The target is a DUF2934 domain-containing protein from Alphaproteobacteria.

Target sequence, possibly a single domain: MSKVIEDAKQALAHLKAGGYSLGAEWEHAHALCQDHEGEQIHDRIHALCHRIEGDIGNAAYWDRRGNQRSPEIPFEEEAALLEAQL

Starting nanobody (VHH), numbered sequentially along its chain: QVQLVESGGGLVQAGGSLRLSCAASGSISSNNLMGWYRQAPGKQRELVATITNTGSTIYADSVKGRFTISRDNAKNTVYLQMNSLKPEDTAVYYCRHVILGIVNIIQYWGQGTQVTVSS

In silico complex, binder last:
């Protein structure tokens, strides 16, 4: 499993463990995505991080970088769909 | 246009079992996520379980170990096996399908099916 894929799975696991809210788990997930800027799956997870944060501007930026439109679905569903892409 | 048809709800005694099913009709080329939500009187709608097209599942903590979600991709049908039912499980259960389109996320909700668990 590549480092990109392993870290994406870990980032999603952190978001789940943190209940899709701000906190230490969120910060770990966010840092993992920062380590892989430009990788589509990480840019999409990065957008989810900023949706959780409520930073709509940053979320839209990372949605565009990740080649997706902003999902308007619950965070849990968004995370599940991202995991299915791995 | 897709329509979701739930079935399998009803009245059951505590400790009993029910199986919900929800079939999608119409043209669906793929279905990325299927699931179930529920809403009890006076409460907000809450997640019960979801399953993705790759088989990955999410369960609400309150139903883990008692409920099992599964899907039949050929029939675009999702199932919820509900065991060890409690009065607290009484709610209207809503089927949900999510499709990742090229441009948009497309979402469908069923009309709901009543599940009533008597003590």
């Amino acid at each position: 499993m590549s480092k990109v894929i392993e870290d994406a799975k870990q980032a999603l696991a952190h978001l789940k463990a943190g209940g899709y809210s701000l906190g230490a788990e969120w910060e770990h997930a966010h840092a993992l995505c920062q380590d892989h800027e430009g990788e589509q799956i990480h840019d999409r997870i990065h957008a989810l991080c900023h949706r959780i944060e409520g930073d709509i501007g940053n979320a839209a930026y990372w949605d565009r970088r990740g080649n997706q439109r902003s999902p308007e679905i619950p965070f849990e569903e968004e995370a599940a769909l991202l995991e299915a892409q791995l | 246009q897709v329509q979701l048809v739930e079935s399998g709800g009803g009245l059951v005694q505590a400790g009993g079992s029910l199986r919900l099913s929800c079939a999608a009709s119409g043209s669906i080329s793929s279905n990325n996520l299927m699931g179930w939500y529920r809403q009890a009187p006076g409460k907000q709608r809450e997640l019960v379980a979801t399953i993705t097209n790759t088989g990955s599942t999410i369960y609400a903590d309150s139903v883990k170990g008692r409920f099992t979600i599964s899907r039949d991709n050929a029939k675009n049908t999702v199932y919820l096996q509900m065991n060890s039912l409690k009065p607290e499980d009484t709610a209207v259960y809503y089927c949900r399908h999510v499709i990742l389109g090229i441009v948009n996320i497309i979402q469908y909700w069923g009309q709901g099916t009543q599940v009533t668990v008597s003590s």

All structures and binding outcomes here are computed from models of the binder with its target, not measured.

## Variant 1

With p.Ser56Glu and p.Ile58Val in the binder's CDR2, the variant is about level with the starting design by the score. Ser56 only grazes target Glu83, and glutamate puts a like charge beside it. The shorter Val58 gives up isoleucine's contact with target Glu76, while binder Val98 gains one with target Ile73, perhaps compensating. The starting design remains the incumbent.

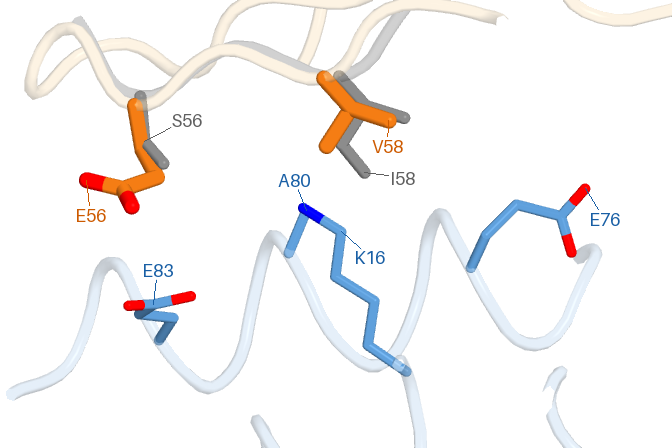
Binder p.Ser56Glu and p.Ile58Val near target Glu76 and Glu83, with old side chains gray, new ones orange and target residues blue. Throughout, dashed lines are the polar contacts of just the one model drawn; the text goes by what most predictions agree on, which may be fewer bonds.

## Variant 2

Combining p.Leu33Trp in CDR1 with p.Arg96His in CDR3 gives far worse predicted binding, and both are dropped. In the incumbent, Leu33 rests against the target's helical Glu77 and Leu81, and Arg96 forms a salt bridge with Glu77. The variant cannot be placed reliably. Tryptophan may crowd the helix, and the shorter, mostly neutral histidine is unlikely to preserve the bridge.

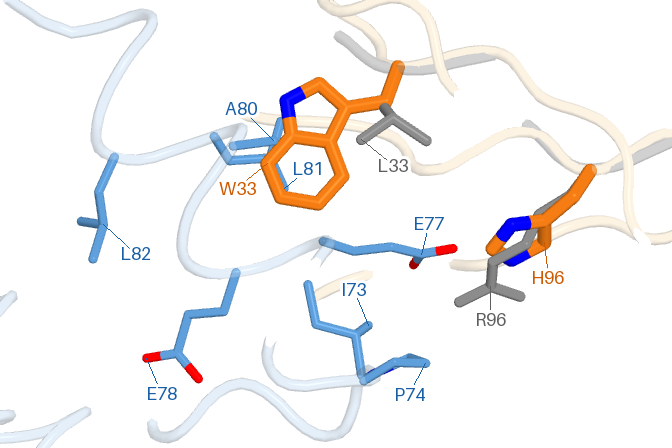
Binder p.Leu33Trp and p.Arg96His, overlaid on the incumbent's pose, near target Glu77 and Leu81.

## Variant 3

The pair p.Leu33Met and p.Gln107Ser is far inferior by the score and is discarded. Gln107, in CDR3, hydrogen-bonds to the backbone of target Glu72 and lies against Ile73, both in a loop. Serine may fall short of them, and flexible methionine may fit less snugly than leucine, but the variant's position is too uncertain to tell.

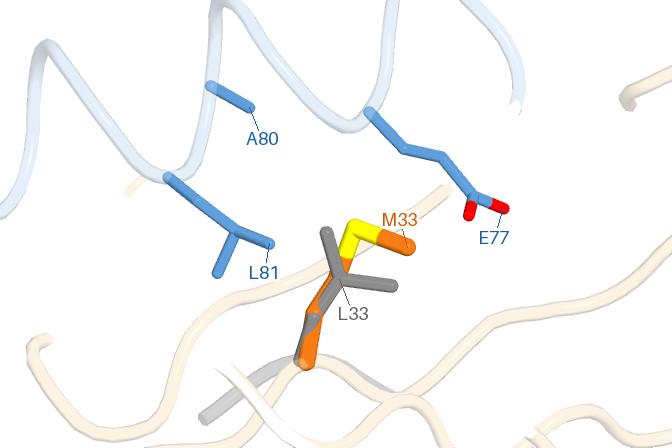
Binder p.Leu33Met, overlaid on the incumbent's pose, beside target Glu77, Ala80 and Leu81.

## Variant 4

On its own, p.Leu33Lys is predicted to bind far worse, so leucine stays. No dependable binding arrangement emerges. Although lysine could in principle pair with target Glu77, the site appears to need leucine's compact, nonpolar shape against Leu81 more than another positive charge.

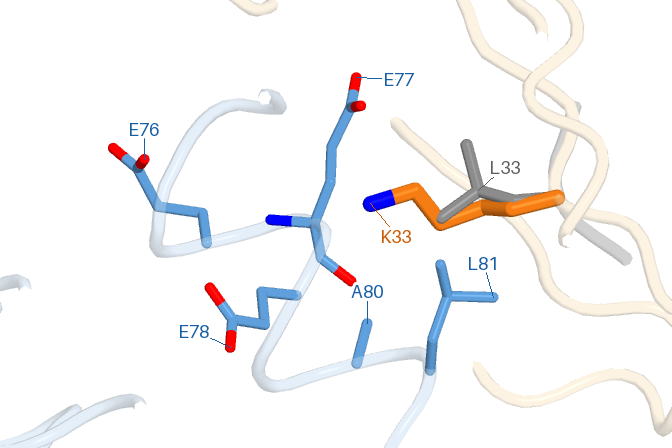
Binder p.Leu33Lys, overlaid on the incumbent's pose, near target Glu77 and Leu81.

## Variant 5

Carrying p.Leu33Ile and p.Ile58Arg, this variant is inferior by the score and is set aside. Its placement is doubtful, so there is no evidence that Arg58 pairs with target Glu76. Isoleucine at 33 remains hydrophobic but branches nearer the backbone, which may spoil the fit. Either substitution could be responsible.

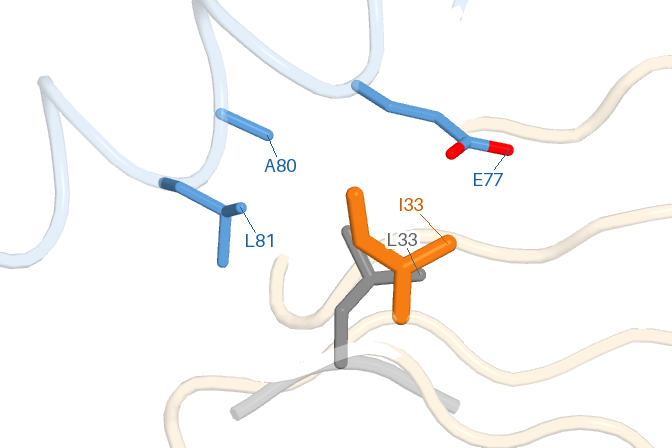
Binder p.Leu33Ile beside target Glu77, Ala80 and Leu81.

## Variant 6

The CDR3 substitutions p.Val103Ser and p.Gln107Glu lead to worse predicted binding, and the incumbent stands. Val103 only brushes target Arg69, so serine has little contact to lose. Glutamate cannot donate glutamine's hydrogen bond to the target backbone, and it brings negative charge toward Glu72. That explanation is tentative, as the modelled complex is unreliable.

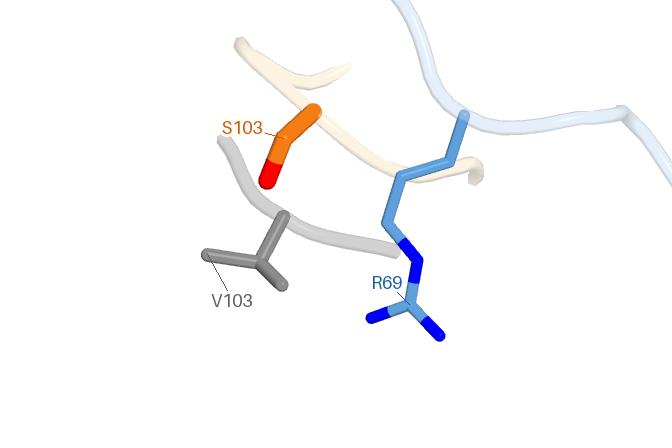
Binder p.Val103Ser near target Arg69.

## Variant 7

Together, p.Val98Lys and p.Gln107Ile are far inferior by the score, and neither is kept. Val98, in CDR3, sits at the edge of contact with target Glu77 and Leu81. Lysine may force a charge into a partly nonpolar space, while isoleucine removes the hydrogen-bonding group at 107. Modelling yields no trustworthy arrangement to check this against.

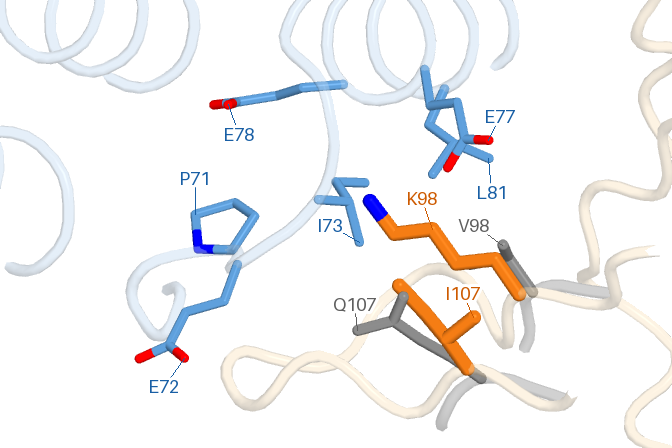
Binder p.Val98Lys and p.Gln107Ile, overlaid on the incumbent's pose, near target Glu72, Ile73, Glu77 and Leu81.

## Variant 8

With p.Val103His and p.Gln107Pro, the variant is predicted to bind better and becomes the incumbent. His103 hydrogen-bonds to target Asn67 and pairs backbone to backbone with Arg69, which valine only skimmed. Pro107 retains the contact with target Ile73 but not the bond to Glu72, so that bond is dispensable here. Binder Arg96 loses its packing against Glu77 while keeping the salt bridge. A firmer hold on the target loop plausibly outweighs these losses.

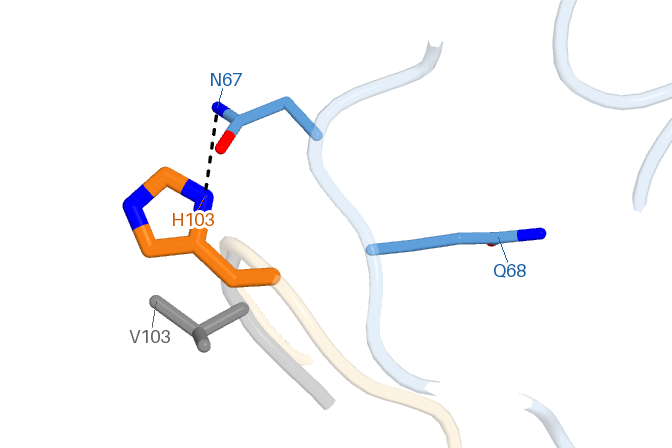
Binder p.Val103His near target Asn67 and Gln68, with the earlier binder overlaid on the variant's pose.

## Variant 9

Introducing p.Thr52Lys and p.Ile58His into CDR2 makes predicted binding far worse, and both are rejected. The incumbent sets Thr52 against target Ala80 and Ile58 against Glu76, whereas the variant has no well-defined position. The close approach to a small alanine may leave little room for lysine, and histidine may not reproduce isoleucine's fit.

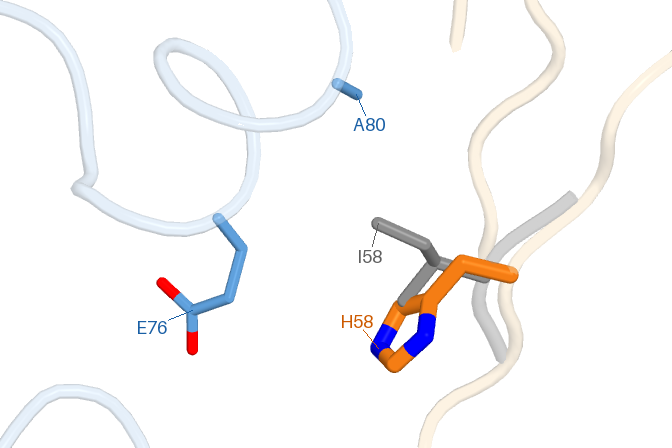
Binder p.Ile58His, overlaid on the incumbent's pose, near target Glu76 and Ala80.

## Variant 10

The variant bearing p.Asn31Leu and p.Arg96Gly is far inferior by the score and goes no further. Asn31, in CDR1, has only glancing contact with target Leu81 and Ala84. Glycine necessarily eliminates the salt bridge to Glu77, making it the likelier cause, though the variant's uncertain placement leaves leucine's effect unknown.

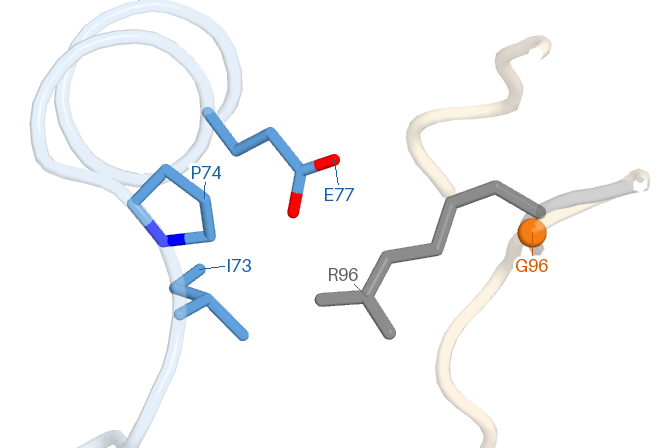
Binder p.Arg96Gly, overlaid on the incumbent's pose, near target Ile73, Pro74 and Glu77.

## Variant 11

For p.Arg96Leu with p.Val98Phe, the prediction is far worse binding, so the incumbent is unchanged. No convincing complex is modelled. Leucine cannot supply the charge that pairs with target Glu77. In the incumbent, Val98 nestles against target Ile73 and Leu81, where a phenyl ring may be too bulky.

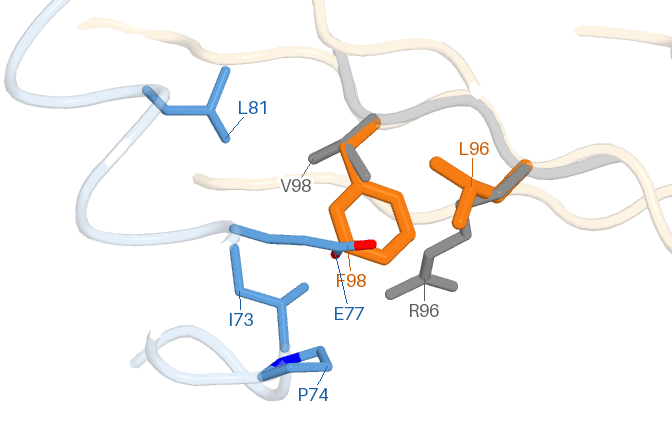
Binder p.Arg96Leu and p.Val98Phe, overlaid on the incumbent's pose, near target Ile73, Glu77 and Leu81.

## Variant 12

The CDR2 pair p.Thr54Ile and p.Ser56Thr is superior by the score and is carried forward. Ile54 meets target Ala84 as threonine did, but offers it a wholly nonpolar surface. Thr56 just reaches target Glu83, where the incumbent's serine makes no consistent contact. Both may help cover this end of the helix.

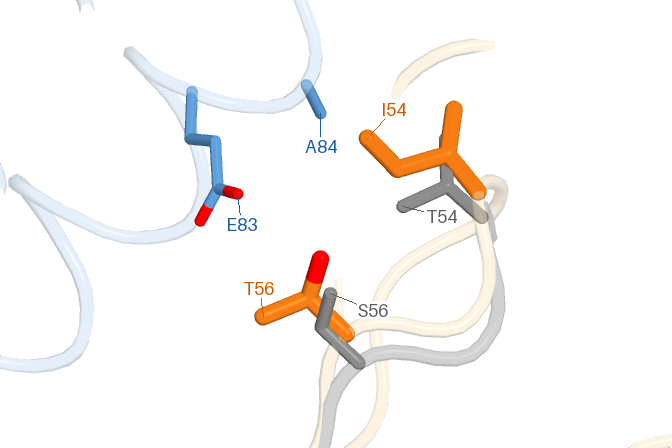
Binder p.Thr54Ile and p.Ser56Thr beside target Glu83 and Ala84.

## Variant 13

Making p.His103Ile and p.Asn104Val in CDR3 gives a variant predicted to bind worse, which is not retained. Ile103 keeps the backbone pairing with target Arg69 but trades the hydrogen bond to Asn67 for simple packing. Val104 makes only faint contact with Arg69, against which asparagine rested. Either change could loosen the hold on this loop.

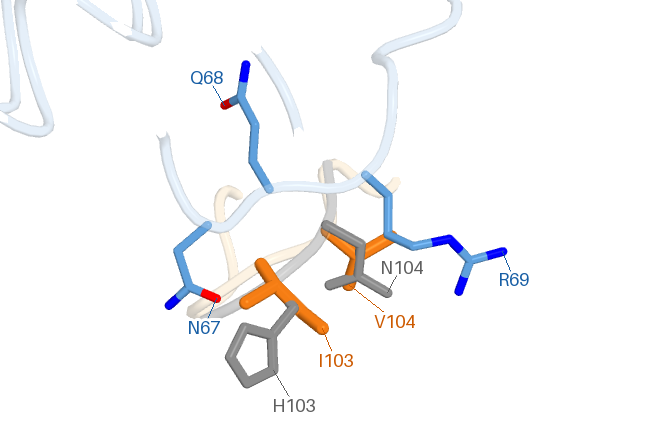
Binder p.His103Ile and p.Asn104Val beside target Asn67, Gln68 and Arg69.

## Variant 14

When p.His103Ile comes with p.Asn31Ile, the result is superior by the score and replaces the incumbent. Ile31 lies against target Ala84 and Gln85, which asparagine merely brushed. Ile103 contacts both Asn67 and Arg69 and preserves the backbone pairing. Elsewhere, binder Thr56 gains a hydrogen bond to Glu83, and Pro107 loses touch with Ile73. Histidine's hydrogen bond thus seems expendable. The contrast with variant 13 could reflect a benefit from Ile31, a cost from Val104, or both.

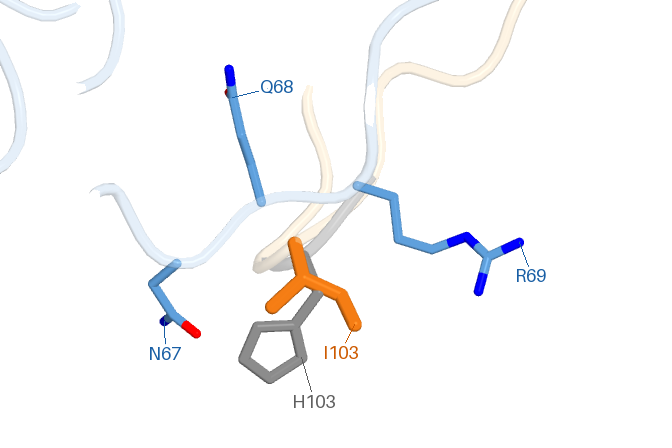
Binder p.His103Ile beside target Asn67, Gln68 and Arg69.

## Variant 15

Two CDR2 substitutions, p.Thr52Val and p.Ile54Val, prove inferior by the score and are left behind. Val52 still meets target Ala80, though without threonine's hydroxyl. Ile54 now spans target Glu83 and Ala84, while the shorter valine reaches only Ala84. That reduced coverage may explain the decline, which occurs even though binder Pro107 regains contact with Ile73.

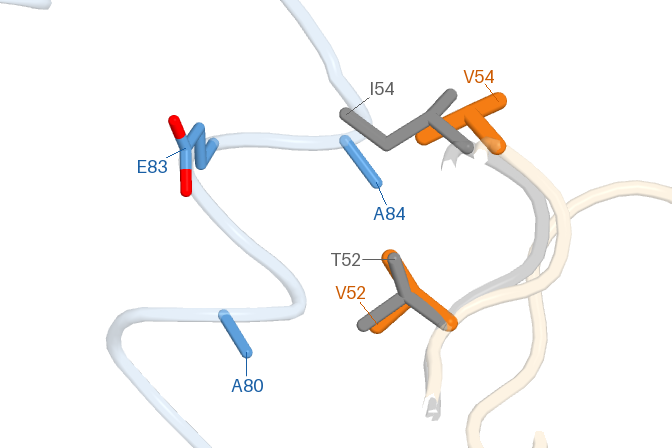
Binder p.Thr52Val and p.Ile54Val beside target Ala80, Glu83 and Ala84.

## Variant 16

The single CDR3 substitution p.Ile105Val is predicted to bind better and is adopted. Both side chains sit against target Pro71 and Ile73, so the contacts do not explain the gain. The smaller valine may simply fit this loop more comfortably.

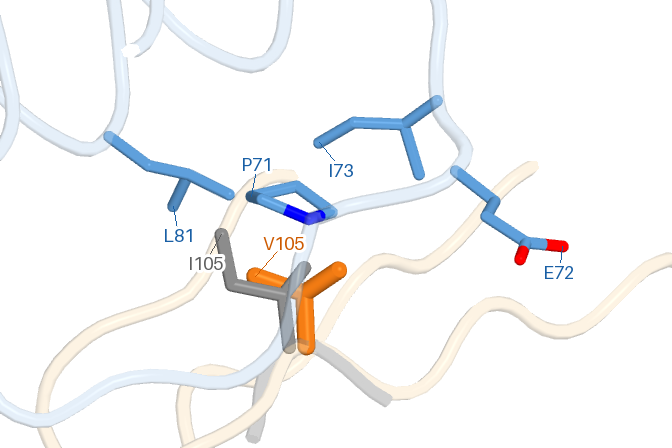
Binder p.Ile105Val beside target Pro71, Glu72 and Ile73.

## Variant 17

With p.Ile99Gln and p.Ile102Asp in CDR3, the variant is superior by the score and takes over as the incumbent. Neither residue at 99 engages the target consistently, and Asp102, like isoleucine, only skims target Arg44 and Asn67. The contacts offer no explanation. Polar side chains may suit these peripheral positions, or aspartate may feel a distant attraction to Arg44.

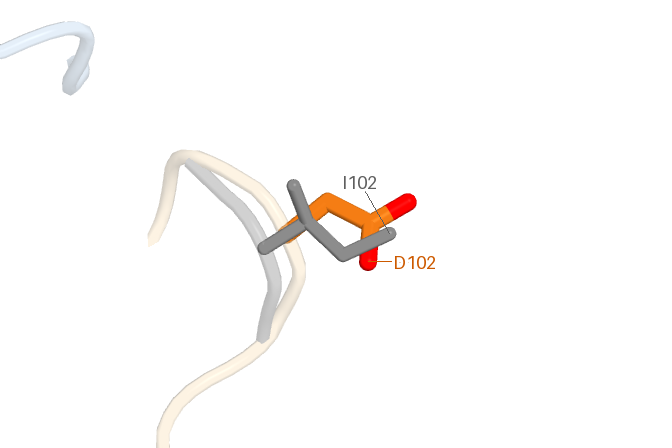
Binder p.Ile102Asp, with no target residue close enough to be drawn.

## Variant 18

Alone, p.Ile54Trp is inferior by the score, and isoleucine stays. Tryptophan touches target Ala84 but loses Glu83, and neighboring binder Thr56 also stops packing against Glu83. As valine likewise misses that residue, the position seems to depend on shape more than bulk.

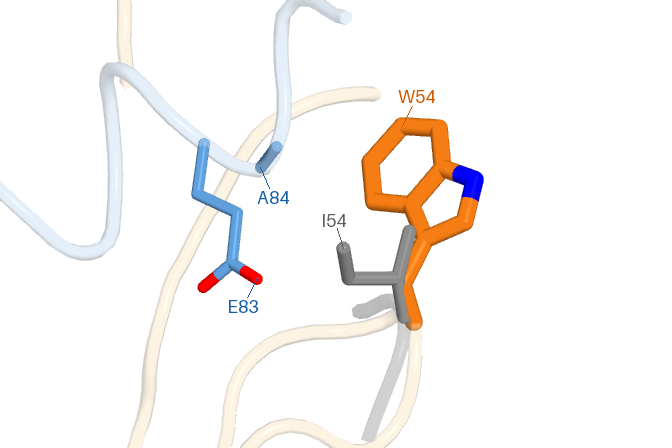
Binder p.Ile54Trp beside target Glu83 and Ala84.

## Variant 19

Pairing p.Leu33Lys with p.Leu100Pro yields far worse predicted binding, and the incumbent holds. The variant cannot be positioned with any certainty. Proline could reshape CDR3 where Leu100 rests against target Gln85, but Lys33 alone caused a large drop in variant 4 and may be enough to explain this one.

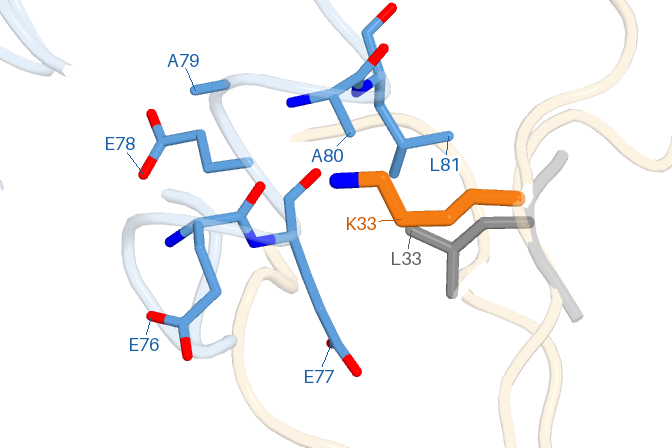
Binder p.Leu33Lys, overlaid on the incumbent's pose, near target Glu77, Ala80 and Leu81.

## The resulting design

Variant 17 is the best overall, predicted to bind far better than the starting design and with a confidently modelled interface. Relative to the start, it carries p.Asn31Ile, p.Thr54Ile, p.Ser56Thr, p.Ile99Gln, p.Ile102Asp, p.Val103Ile, p.Ile105Val and p.Gln107Pro.

Its sequence: QVQLVESGGGLVQAGGSLRLSCAASGSISSINLMGWYRQAPGKQRELVATITNIGTTIYADSVKGRFTISRDNAKNTVYLQMNSLKPEDTAVYYCRHVQLGDINVIPYWGQGTQVTVSS

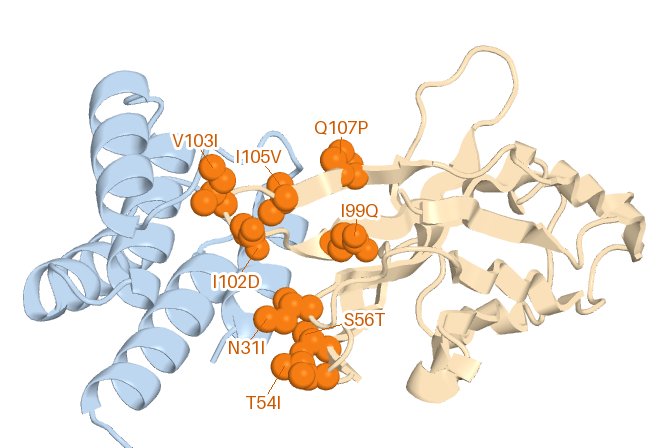
The whole final complex, with the target pale blue, the binder pale orange and side chains that differ from the start as orange spheres.

## What the target wants

The predictions favor a binder that covers the target helix from Glu76 to Gln85 and grips the preceding loop. At the center, binder Arg96 forms a salt bridge and framework Tyr37 a hydrogen bond with target Glu77, while Leu33 fits against Glu77 and Leu81. Every variant that replaces Leu33 or Arg96 is predicted to bind worse, although only p.Leu33Lys is tested alone.

Along the helix, medium-sized aliphatic side chains are favored: binder Ile31 against Ala84 and Gln85, Ile54 against Glu83 and Ala84, Ile58 against Glu76, and Leu100 against Gln85. Binder Thr52 suits the close approach to Ala80, and Thr56 offers Glu83 a hydrogen bond.

At the target loop, the predictions favor a backbone hydrogen bond between binder position 103 and Arg69, made with either isoleucine or histidine. They also favor compact valines at 98, touching Ile73 and Leu81, and at 105, touching Pro71 and Ile73. The peripheral binder positions 99 and 102 accept polar residues.

The predictions argue against lysine at binder position 33, tryptophan at 54 and giving up Arg96's charge. Less certainly, since these come only from paired substitutions, they discourage lysine at 52, lysine or phenylalanine at 98, and valine at 54 or 104. Although the helix is acidic, no variant that adds a positive charge facing it is predicted to bind better.